Researcher: The surface this antibody Fv covers is a largely hydrophobic helical patch, with an adjoining loop and strand, on an anti-anti-sigma factor family protein from Tolumonas.

The target sequence is: MKLTGNLDAVQVTQLWPGREELFRQNELDVSSVNKIDSAGVAFLVKWAQACQATNQRLLVQGASPELVQLISLYGVSALFDLASSQ

The starting Fv is: VH: QVQLVQSGAEVKKPGSSVKVSCKASGGTINNYGVHWVRQAPGQGLEYLGYISPPFDLTNYNEKFKGRVTITADKSTSTAYMELSSLRSEDTAVYYCARDRGGDDPNPFAYWGQGTMVTVSS VL: DVVMTQSPLSLPVTLGQPASISCRSSQSVQQSNGDNMLYWFQQRPGQSPRRLIYKASNRSSGVPDRFSGSGSGTDFTLKISRVEAEDVGVYYCMQGYQLPLTFGQGTKLEIK

The two are predicted to dock like this:
Amino acid sequence: MKLTGNLDAVQVTQLWPGREELFRQNELDVSSVNKIDSAGVAFLVKWAQACQATNQRLLVQGASPELVQLISLYGVSALFDLASSQ
Amino acid sequence: QVQLVQSGAEVKKPGSSVKVSCKASGGTINNYGVHWVRQAPGQGLEYLGYISPPFDLTNYNEKFKGRVTITADKSTSTAYMELSSLRSEDTAVYYCARDRGGDDPNPFAYWGQGTMVTVSS
Amino acid sequence: DVVMTQSPLSLPVTLGQPASISCRSSQSVQQSNGDNMLYWFQQRPGQSPRRLIYKASNRSSGVPDRFSGSGSGTDFTLKISRVEAEDVGVYYCMQGYQLPLTFGQGTKLEIK
Repeated sequence: MKLTGNLDAVQVTQLWPGREELFRQNELDVSSVNKIDSAGVAFLVKWAQACQATNQRLLVQGASPELVQLISLYGVSALFDLASSQ
Repeated sequence: QVQLVQSGAEVKKPGSSVKVSCKASGGTINNYGVHWVRQAPGQGLEYLGYISPPFDLTNYNEKFKGRVTITADKSTSTAYMELSSLRSEDTAVYYCARDRGGDDPNPFAYWGQGTMVTVSS
Repeated sequence: DVVMTQSPLSLPVTLGQPASISCRSSQSVQQSNGDNMLYWFQQRPGQSPRRLIYKASNRSSGVPDRFSGSGSGTDFTLKISRVEAEDVGVYYCMQGYQLPLTFGQGTKLEIK
């Protein structure tokens, strides 16, 4: 699954209704995401929790240094498998 | 400099509950993960769980099977850990610890002074 | 759960001599980006734990350079190049890779 643009409150609101189908995927490419706010991080956390409920980890590909730092700052690093940009 | 100040020691009877507070001074907990860990006398460290206050996201060690509740009050920059149905084996020092932001975003950067909880019959 | 195993559990050391503590995990604690989610803590007698090392090899602010961490995947080492009297205490490793976070049993360092 690949996300583009911003992952912010506006985009999260648009993605939220379809989240159950989306959250069945355990691989996510964020290399084309420009900015993420706290709503965006909350969305990724919910996704990671849904994967965890099925004994899977969410692989986040192309995570920017800023996203890695936010995940760490918020204390949720153990929910994700973070991969470098390619 | 951030300090985590915990509530004072408590003596409890089996079957009761205890609620330990952890207040940030010289800073805040509101944007940081807060973890709870305990240490029985003469024993090692044991993880209870955490809260991420930006999301009210909690995760608990399943070993405690619903006996642990972790909350936060952003207005007072205080986290709480409540342990119910106390047993003598719950006698321990309970610690809170905050992740650090900025130049060191890794877990357990600041620790509270610990709260001794004694469970005696 | 990821099981963390430390050795030795008791470590008597002569002042000024090196010390080495091993920590092994039951599975890899390395993220796909190469980060080793492995942490070291020191607990002096009667005190709260203090973080020494984050992500296997990075010293926390204010930690003396005689402390160093190394290792990858499942095998990690904490070294003290020259033990000082203030280094007495118990040392714990912890994995931050997956929940629940888990600690090693501890290594009690004592001066002979």

Modeller: All structures and binding effects here are predicted by a model, and none is an experimental result. H: and L: mark the binder's heavy and light chains, and target residues have no prefix. Numbering runs sequentially along each chain. Each variant is compared with the baseline, the best design up to that point.

Researcher: H:D99, in CDR-H3, only grazes S72, L73 and G75. What does H:D99T do?

Modeller: It is predicted to be beneficial and becomes the baseline. The threonine makes only faint contact with S72 and L73, so new contacts do not explain the gain. The likely advantage is removing a negative charge, which is costly to shield from water beside an uncharged surface.

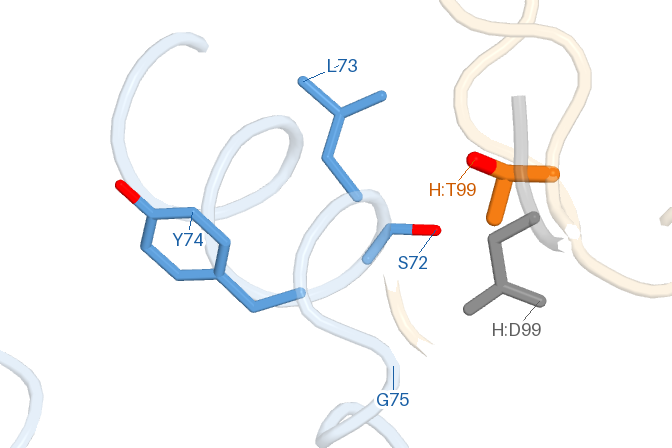
H:D99T is shown near S72, L73, Y74 and G75, with the old side chain gray, the new one orange and target residues blue. Throughout, dashed lines are the polar contacts of just the one model drawn; the text follows the consensus of the predictions, so the two can differ.

Researcher: In the same loop, H:N106 just brushes S72. How does H:N106G fare?

Modeller: It scores far above the baseline and is carried forward. The glycine still only brushes S72, but H:T99 gains a hydrogen bond to the L73 backbone, while H:P105 loses its packing against Q69 and S72 and its backbone hydrogen bond to S72. Glycine's flexibility may let the loop settle in a way that outweighs those losses.

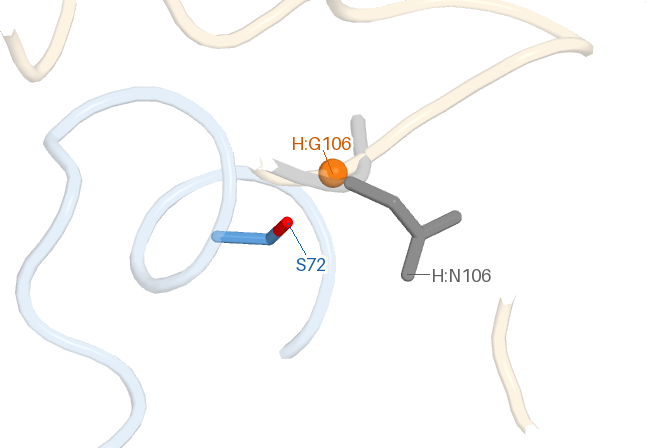
H:N106G is shown beside target residue S72.

Researcher: H:Q31 is not the glutamine in CDR-L1; that is L:Q31, which hydrogen-bonds to the backbone of F80 and L82. What about L:Q31R?

Modeller: It is predicted to be strongly deleterious, so glutamine stays. The variant cannot be placed reliably on the target, leaving its contacts unknown. An amide can both donate and accept hydrogen bonds, and the longer, charged arginine side chain, which only donates, probably cannot match that fit to the backbone.

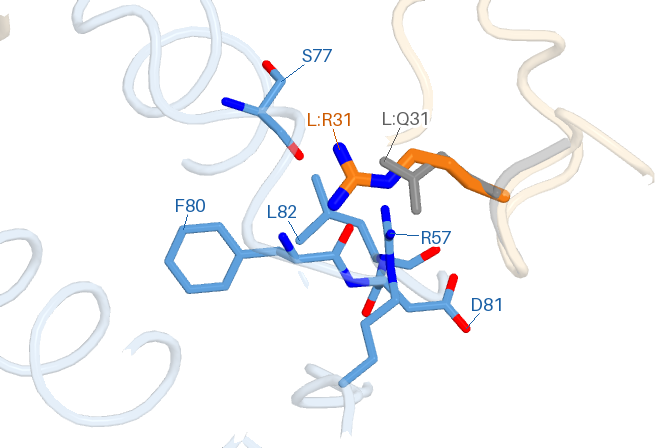
L:Q31R is laid onto the earlier design's pose, near R57, S77, F80, D81 and L82.

Researcher: L:D35, also in CDR-L1, has no lasting contact with the target. What happens with L:D35Y?

Modeller: The variant is a poorer predicted binder and is set aside. Tyrosine makes no consistent contact either, so the interface offers no explanation. The aspartate may help shape its own loop.

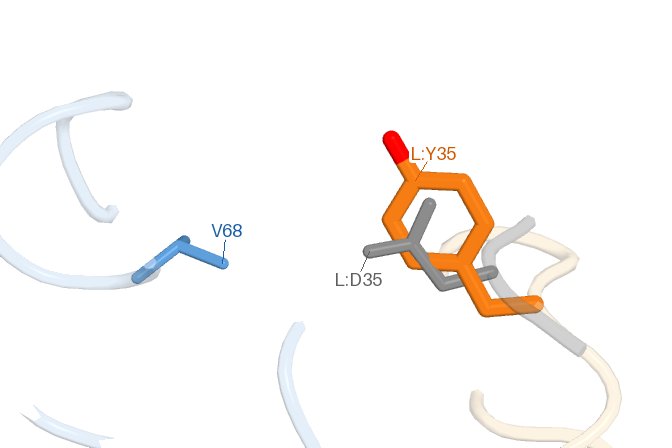
L:D35Y is shown with target residue V68.

Researcher: H:F55, in CDR-H2, rests against V41, A42, V45, Y74 and V76. How does H:F55L compare?

Modeller: It is predicted to be advantageous and joins the baseline. Leucine keeps V41, A42, Y74 and V76, gives up V45 and reaches S38. A smaller, branched hydrophobic side chain may fit between these helical residues more comfortably than a flat ring.

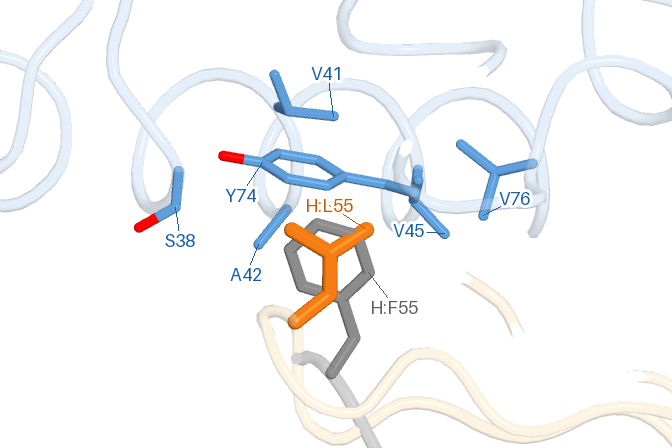
H:F55L is shown among S38, V41, A42, V45, Y74 and V76.

Researcher: H:G101, in CDR-H3, lightly touches L73. What does H:G101W give?

Modeller: It scores below the baseline, and glycine is kept. Tryptophan does lie against Q69 and L73, so added contact alone is not enough. Its bulk, or the loss of glycine's backbone freedom, may strain the loop.

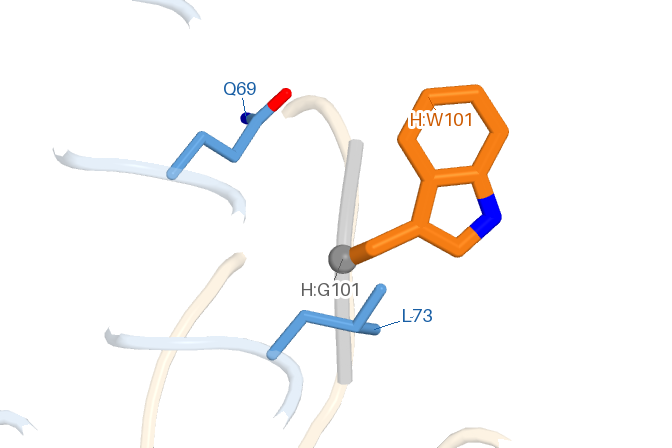
H:G101W is shown with Q69 and L73.

Researcher: L:Q98, in CDR-L3, skims R57 and A78. What is the effect of L:Q98K?

Modeller: It is predicted to be neutral, and the baseline stands. Lysine skims the same residues. The side chain probably has enough access to water for its charge to matter little, even near R57.

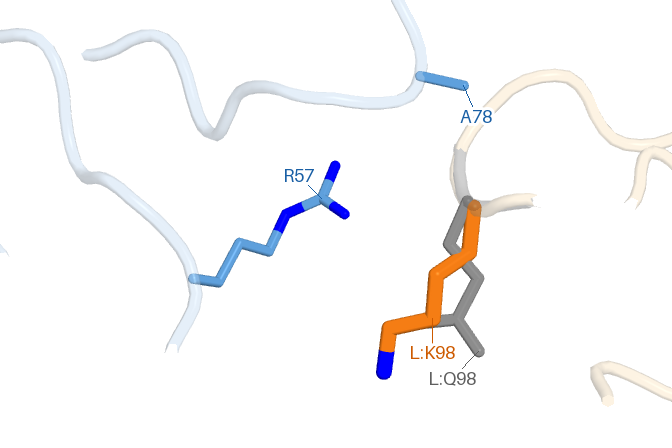
L:Q98K is shown with R57 and A78.

Researcher: Its neighbour L:Y97 lies against R57 and hydrogen-bonds to it through its own backbone. And L:Y97F?

Modeller: That scores level with the baseline, so tyrosine remains. Phenylalanine preserves both interactions, which suggests that the ring and main chain do the work and the hydroxyl is dispensable.

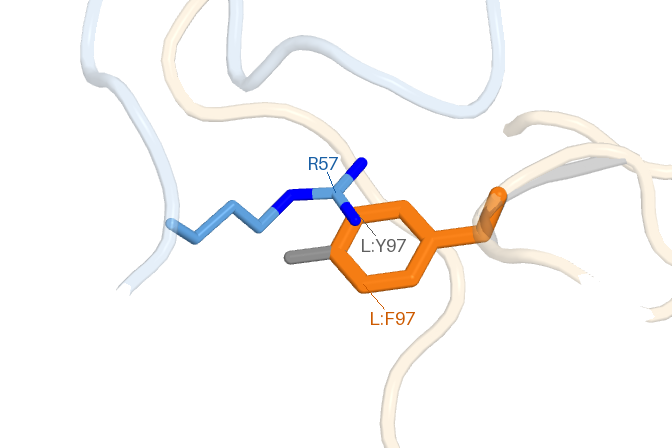
L:Y97F is shown beside R57.

Researcher: H:S52, in CDR-H2, forms a hydrogen bond with the Y74 backbone. What comes of H:S52H?

Modeller: It is a much poorer predicted binder and is dropped. No dependable arrangement of the complex emerges. Serine's short side chain suggests a close approach to the target's main chain, where an imidazole ring probably has no room.

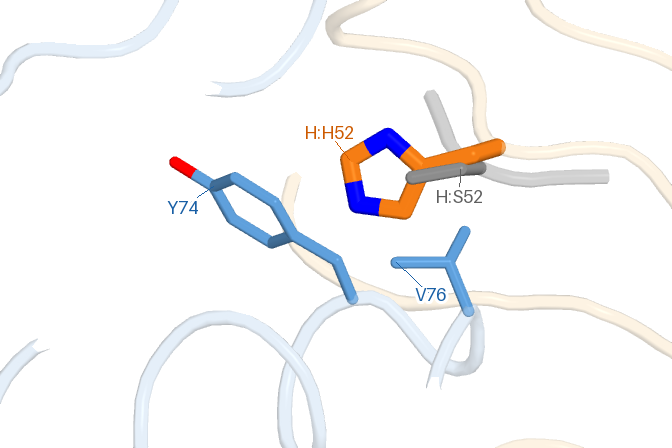
H:S52H is shown with Y74 and V76.

Researcher: H:N31, in CDR-H1, has only marginal contact with L73 and Y74. How does H:N31G do?

Modeller: It is predicted to be tolerated, with no gain, and is not adopted. Glycine has the same marginal contacts, so the asparagine side chain seems to contribute little.

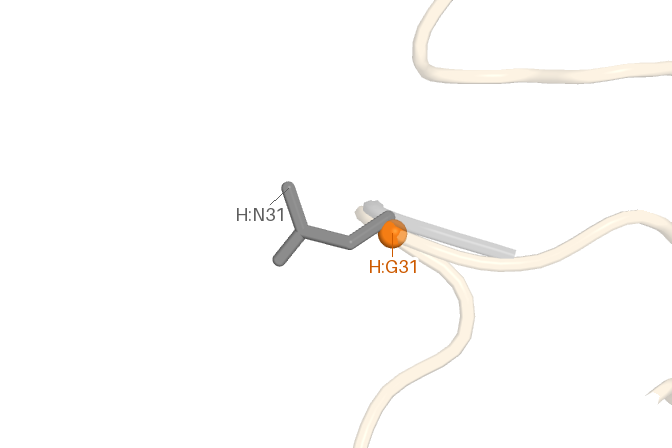
H:N31G is shown with no target residue close enough to draw.

Researcher: H:T99 now sits against L73 and hydrogen-bonds to its backbone. What does H:T99Q change?

Modeller: It scores about the same, and threonine stays. Glutamine bonds to the S72 backbone instead and contacts L73 and G75, while L:L99 loses its packing with L79. Both uncharged polar residues serve here, which fits the idea that aspartate's charge is the drawback.

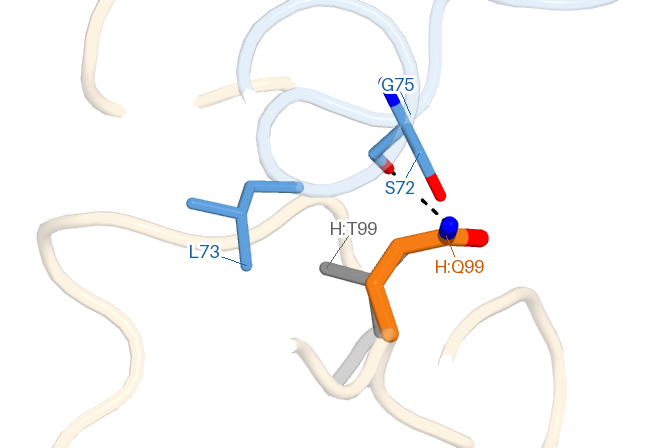
H:T99Q is shown with S72, L73 and G75.

Researcher: Back at H:S52, with its hydrogen bond to the Y74 backbone, what about H:S52K?

Modeller: It is predicted to be severely damaging, so serine is retained. The variant has no trustworthy placement on the target. Flexible lysine fares as badly as the histidine ring, pointing to a site that needs a small hydrogen-bonding residue.

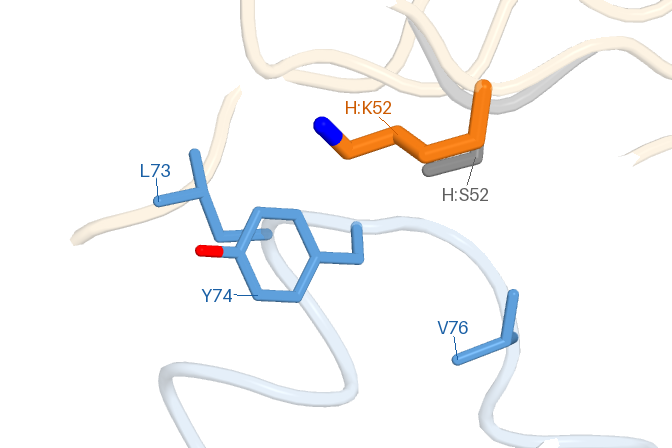
H:S52K is shown with L73, Y74 and V76.

Researcher: H:N31F puts a ring where asparagine grazes L73 and Y74. How does it score?

Modeller: About level with the baseline, which is unchanged. Phenylalanine also just grazes those residues. It probably lies too far toward the rim to bury its hydrophobic surface against them.

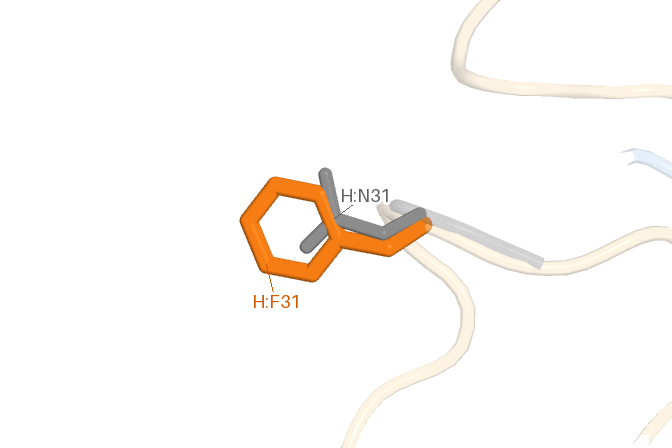
H:N31F is shown without target residues, none being near enough.

Researcher: H:G33, in CDR-H1, shares a backbone-to-backbone hydrogen bond with L73. What follows from H:G33A?

Modeller: The mutation is predicted to be neutral and is not carried forward. The bond to L73 survives, although H:Y50 loses its packing with V76, and L:L99 with L79. A methyl group apparently fits with a little adjustment across the interface.

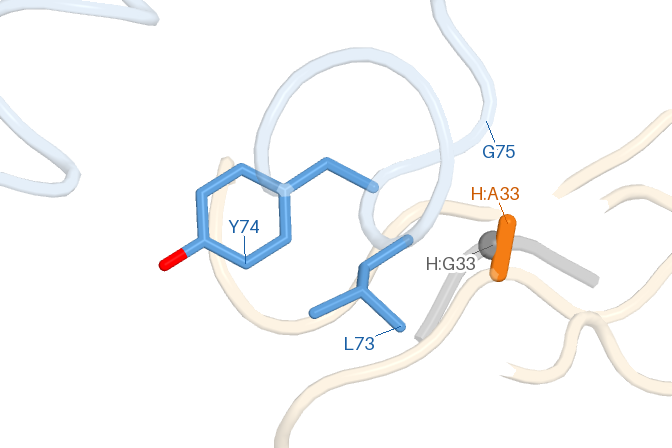
H:G33A is shown with L73, Y74 and G75.

Researcher: What does H:N31Y do, in place of the asparagine that brushes L73 and Y74?

Modeller: It is an equally good predicted binder, or nearly so, and asparagine stays. Tyrosine's contact with both remains slight. With glycine and both aromatic residues tolerated, this position appears largely indifferent to side-chain size.

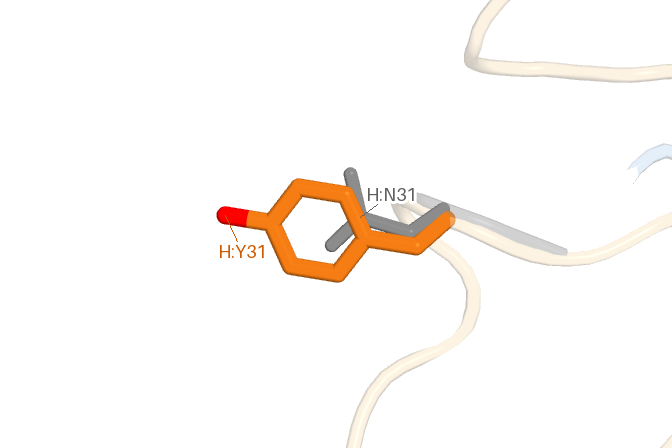
H:N31Y is shown with no target residue in drawing range.

Researcher: L:S32, in CDR-L1, hydrogen-bonds to D81 through both side chain and backbone, pairs its backbone with that of L82, and touches A83. How does L:S32D fare?

Modeller: It scores far below the baseline and is rejected. Aspartate keeps the backbone bond to D81 and contacts A83 and L59, but the side-chain bond to D81 and the pairing with L82 disappear. Replacing a hydroxyl donor with a carboxylate probably repels D81 and loosens the loop from the strand.

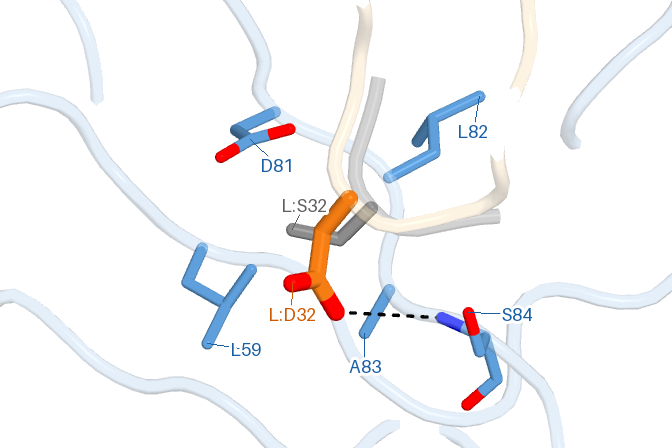
L:S32D is shown with L59, D81, L82, A83 and S84.

Researcher: Returning to H:G33 and its backbone bond with L73, what is the result of H:G33V?

Modeller: It is predicted to be highly deleterious, and glycine remains. The modelled complex is too uncertain to read contacts from. Since alanine is tolerated, glycine itself is not essential; more likely, branched valine is too bulky to let the backbones meet.

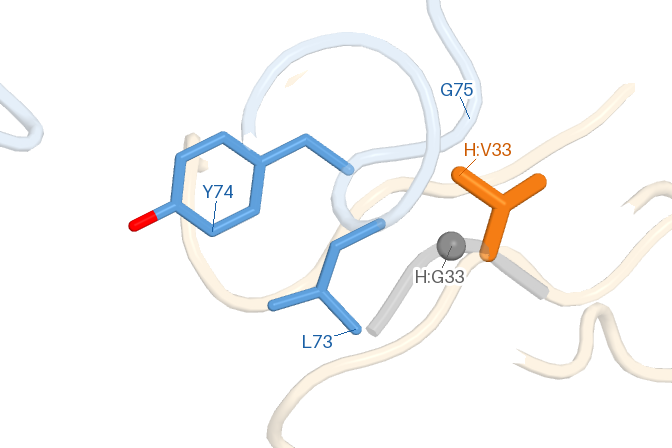
H:G33V is shown with L73, Y74 and G75.

Researcher: Which design comes out best overall?

Modeller: The one carrying H:D99T, H:N106G and H:F55L. It is a far better predicted binder than the start, and its interface is modelled with confidence.

Its sequence is: VH: QVQLVQSGAEVKKPGSSVKVSCKASGGTINNYGVHWVRQAPGQGLEYLGYISPPLDLTNYNEKFKGRVTITADKSTSTAYMELSSLRSEDTAVYYCARTRGGDDPGPFAYWGQGTMVTVSS VL: DVVMTQSPLSLPVTLGQPASISCRSSQSVQQSNGDNMLYWFQQRPGQSPRRLIYKASNRSSGVPDRFSGSGSGTDFTLKISRVEAEDVGVYYCMQGYQLPLTFGQGTKLEIK

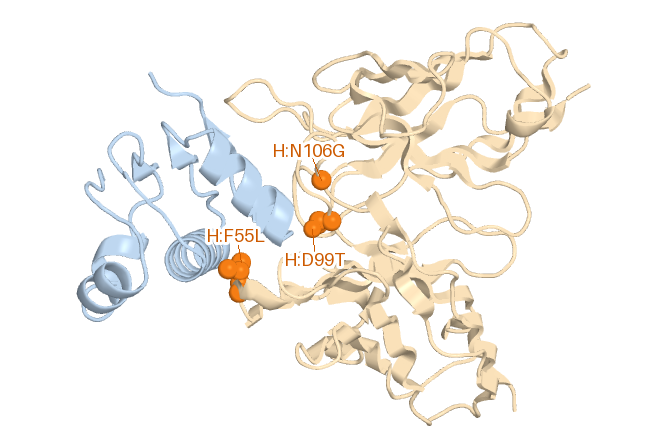
The whole final complex is shown with the target pale blue, the binder pale orange and the side chains that differ from the start as orange spheres.

Researcher: What does this target want from a binder?

Modeller: The predictions favor hydrogen bonds to two stretches of its backbone, with hydrophobic packing around them. At L73 and Y74, that means glycine or alanine at H:33, a small serine at H:52, and an uncharged polar residue such as threonine or glutamine at H:99. Along F80 to A83, it means the amide of L:Q31, the hydroxyl of L:S32 facing D81, and the backbones of L:S32 and L:N33 meeting L82.

On the helical patch, leucine is favored over phenylalanine at H:55. H:Y32, H:Y50, H:P54, H:L57 and L:L99 add packing, though no variant tests them. Either tyrosine or phenylalanine serves at L:97 against R57, and glycine is preferred at H:101 and H:106. H:31 and L:98 accept the substitutions tried without benefit.

The predictions argue against bulk at H:33 and H:52, arginine at L:31, negative charge at L:32 or H:99, and tyrosine in place of L:D35, even though that residue makes no steady contact with the target.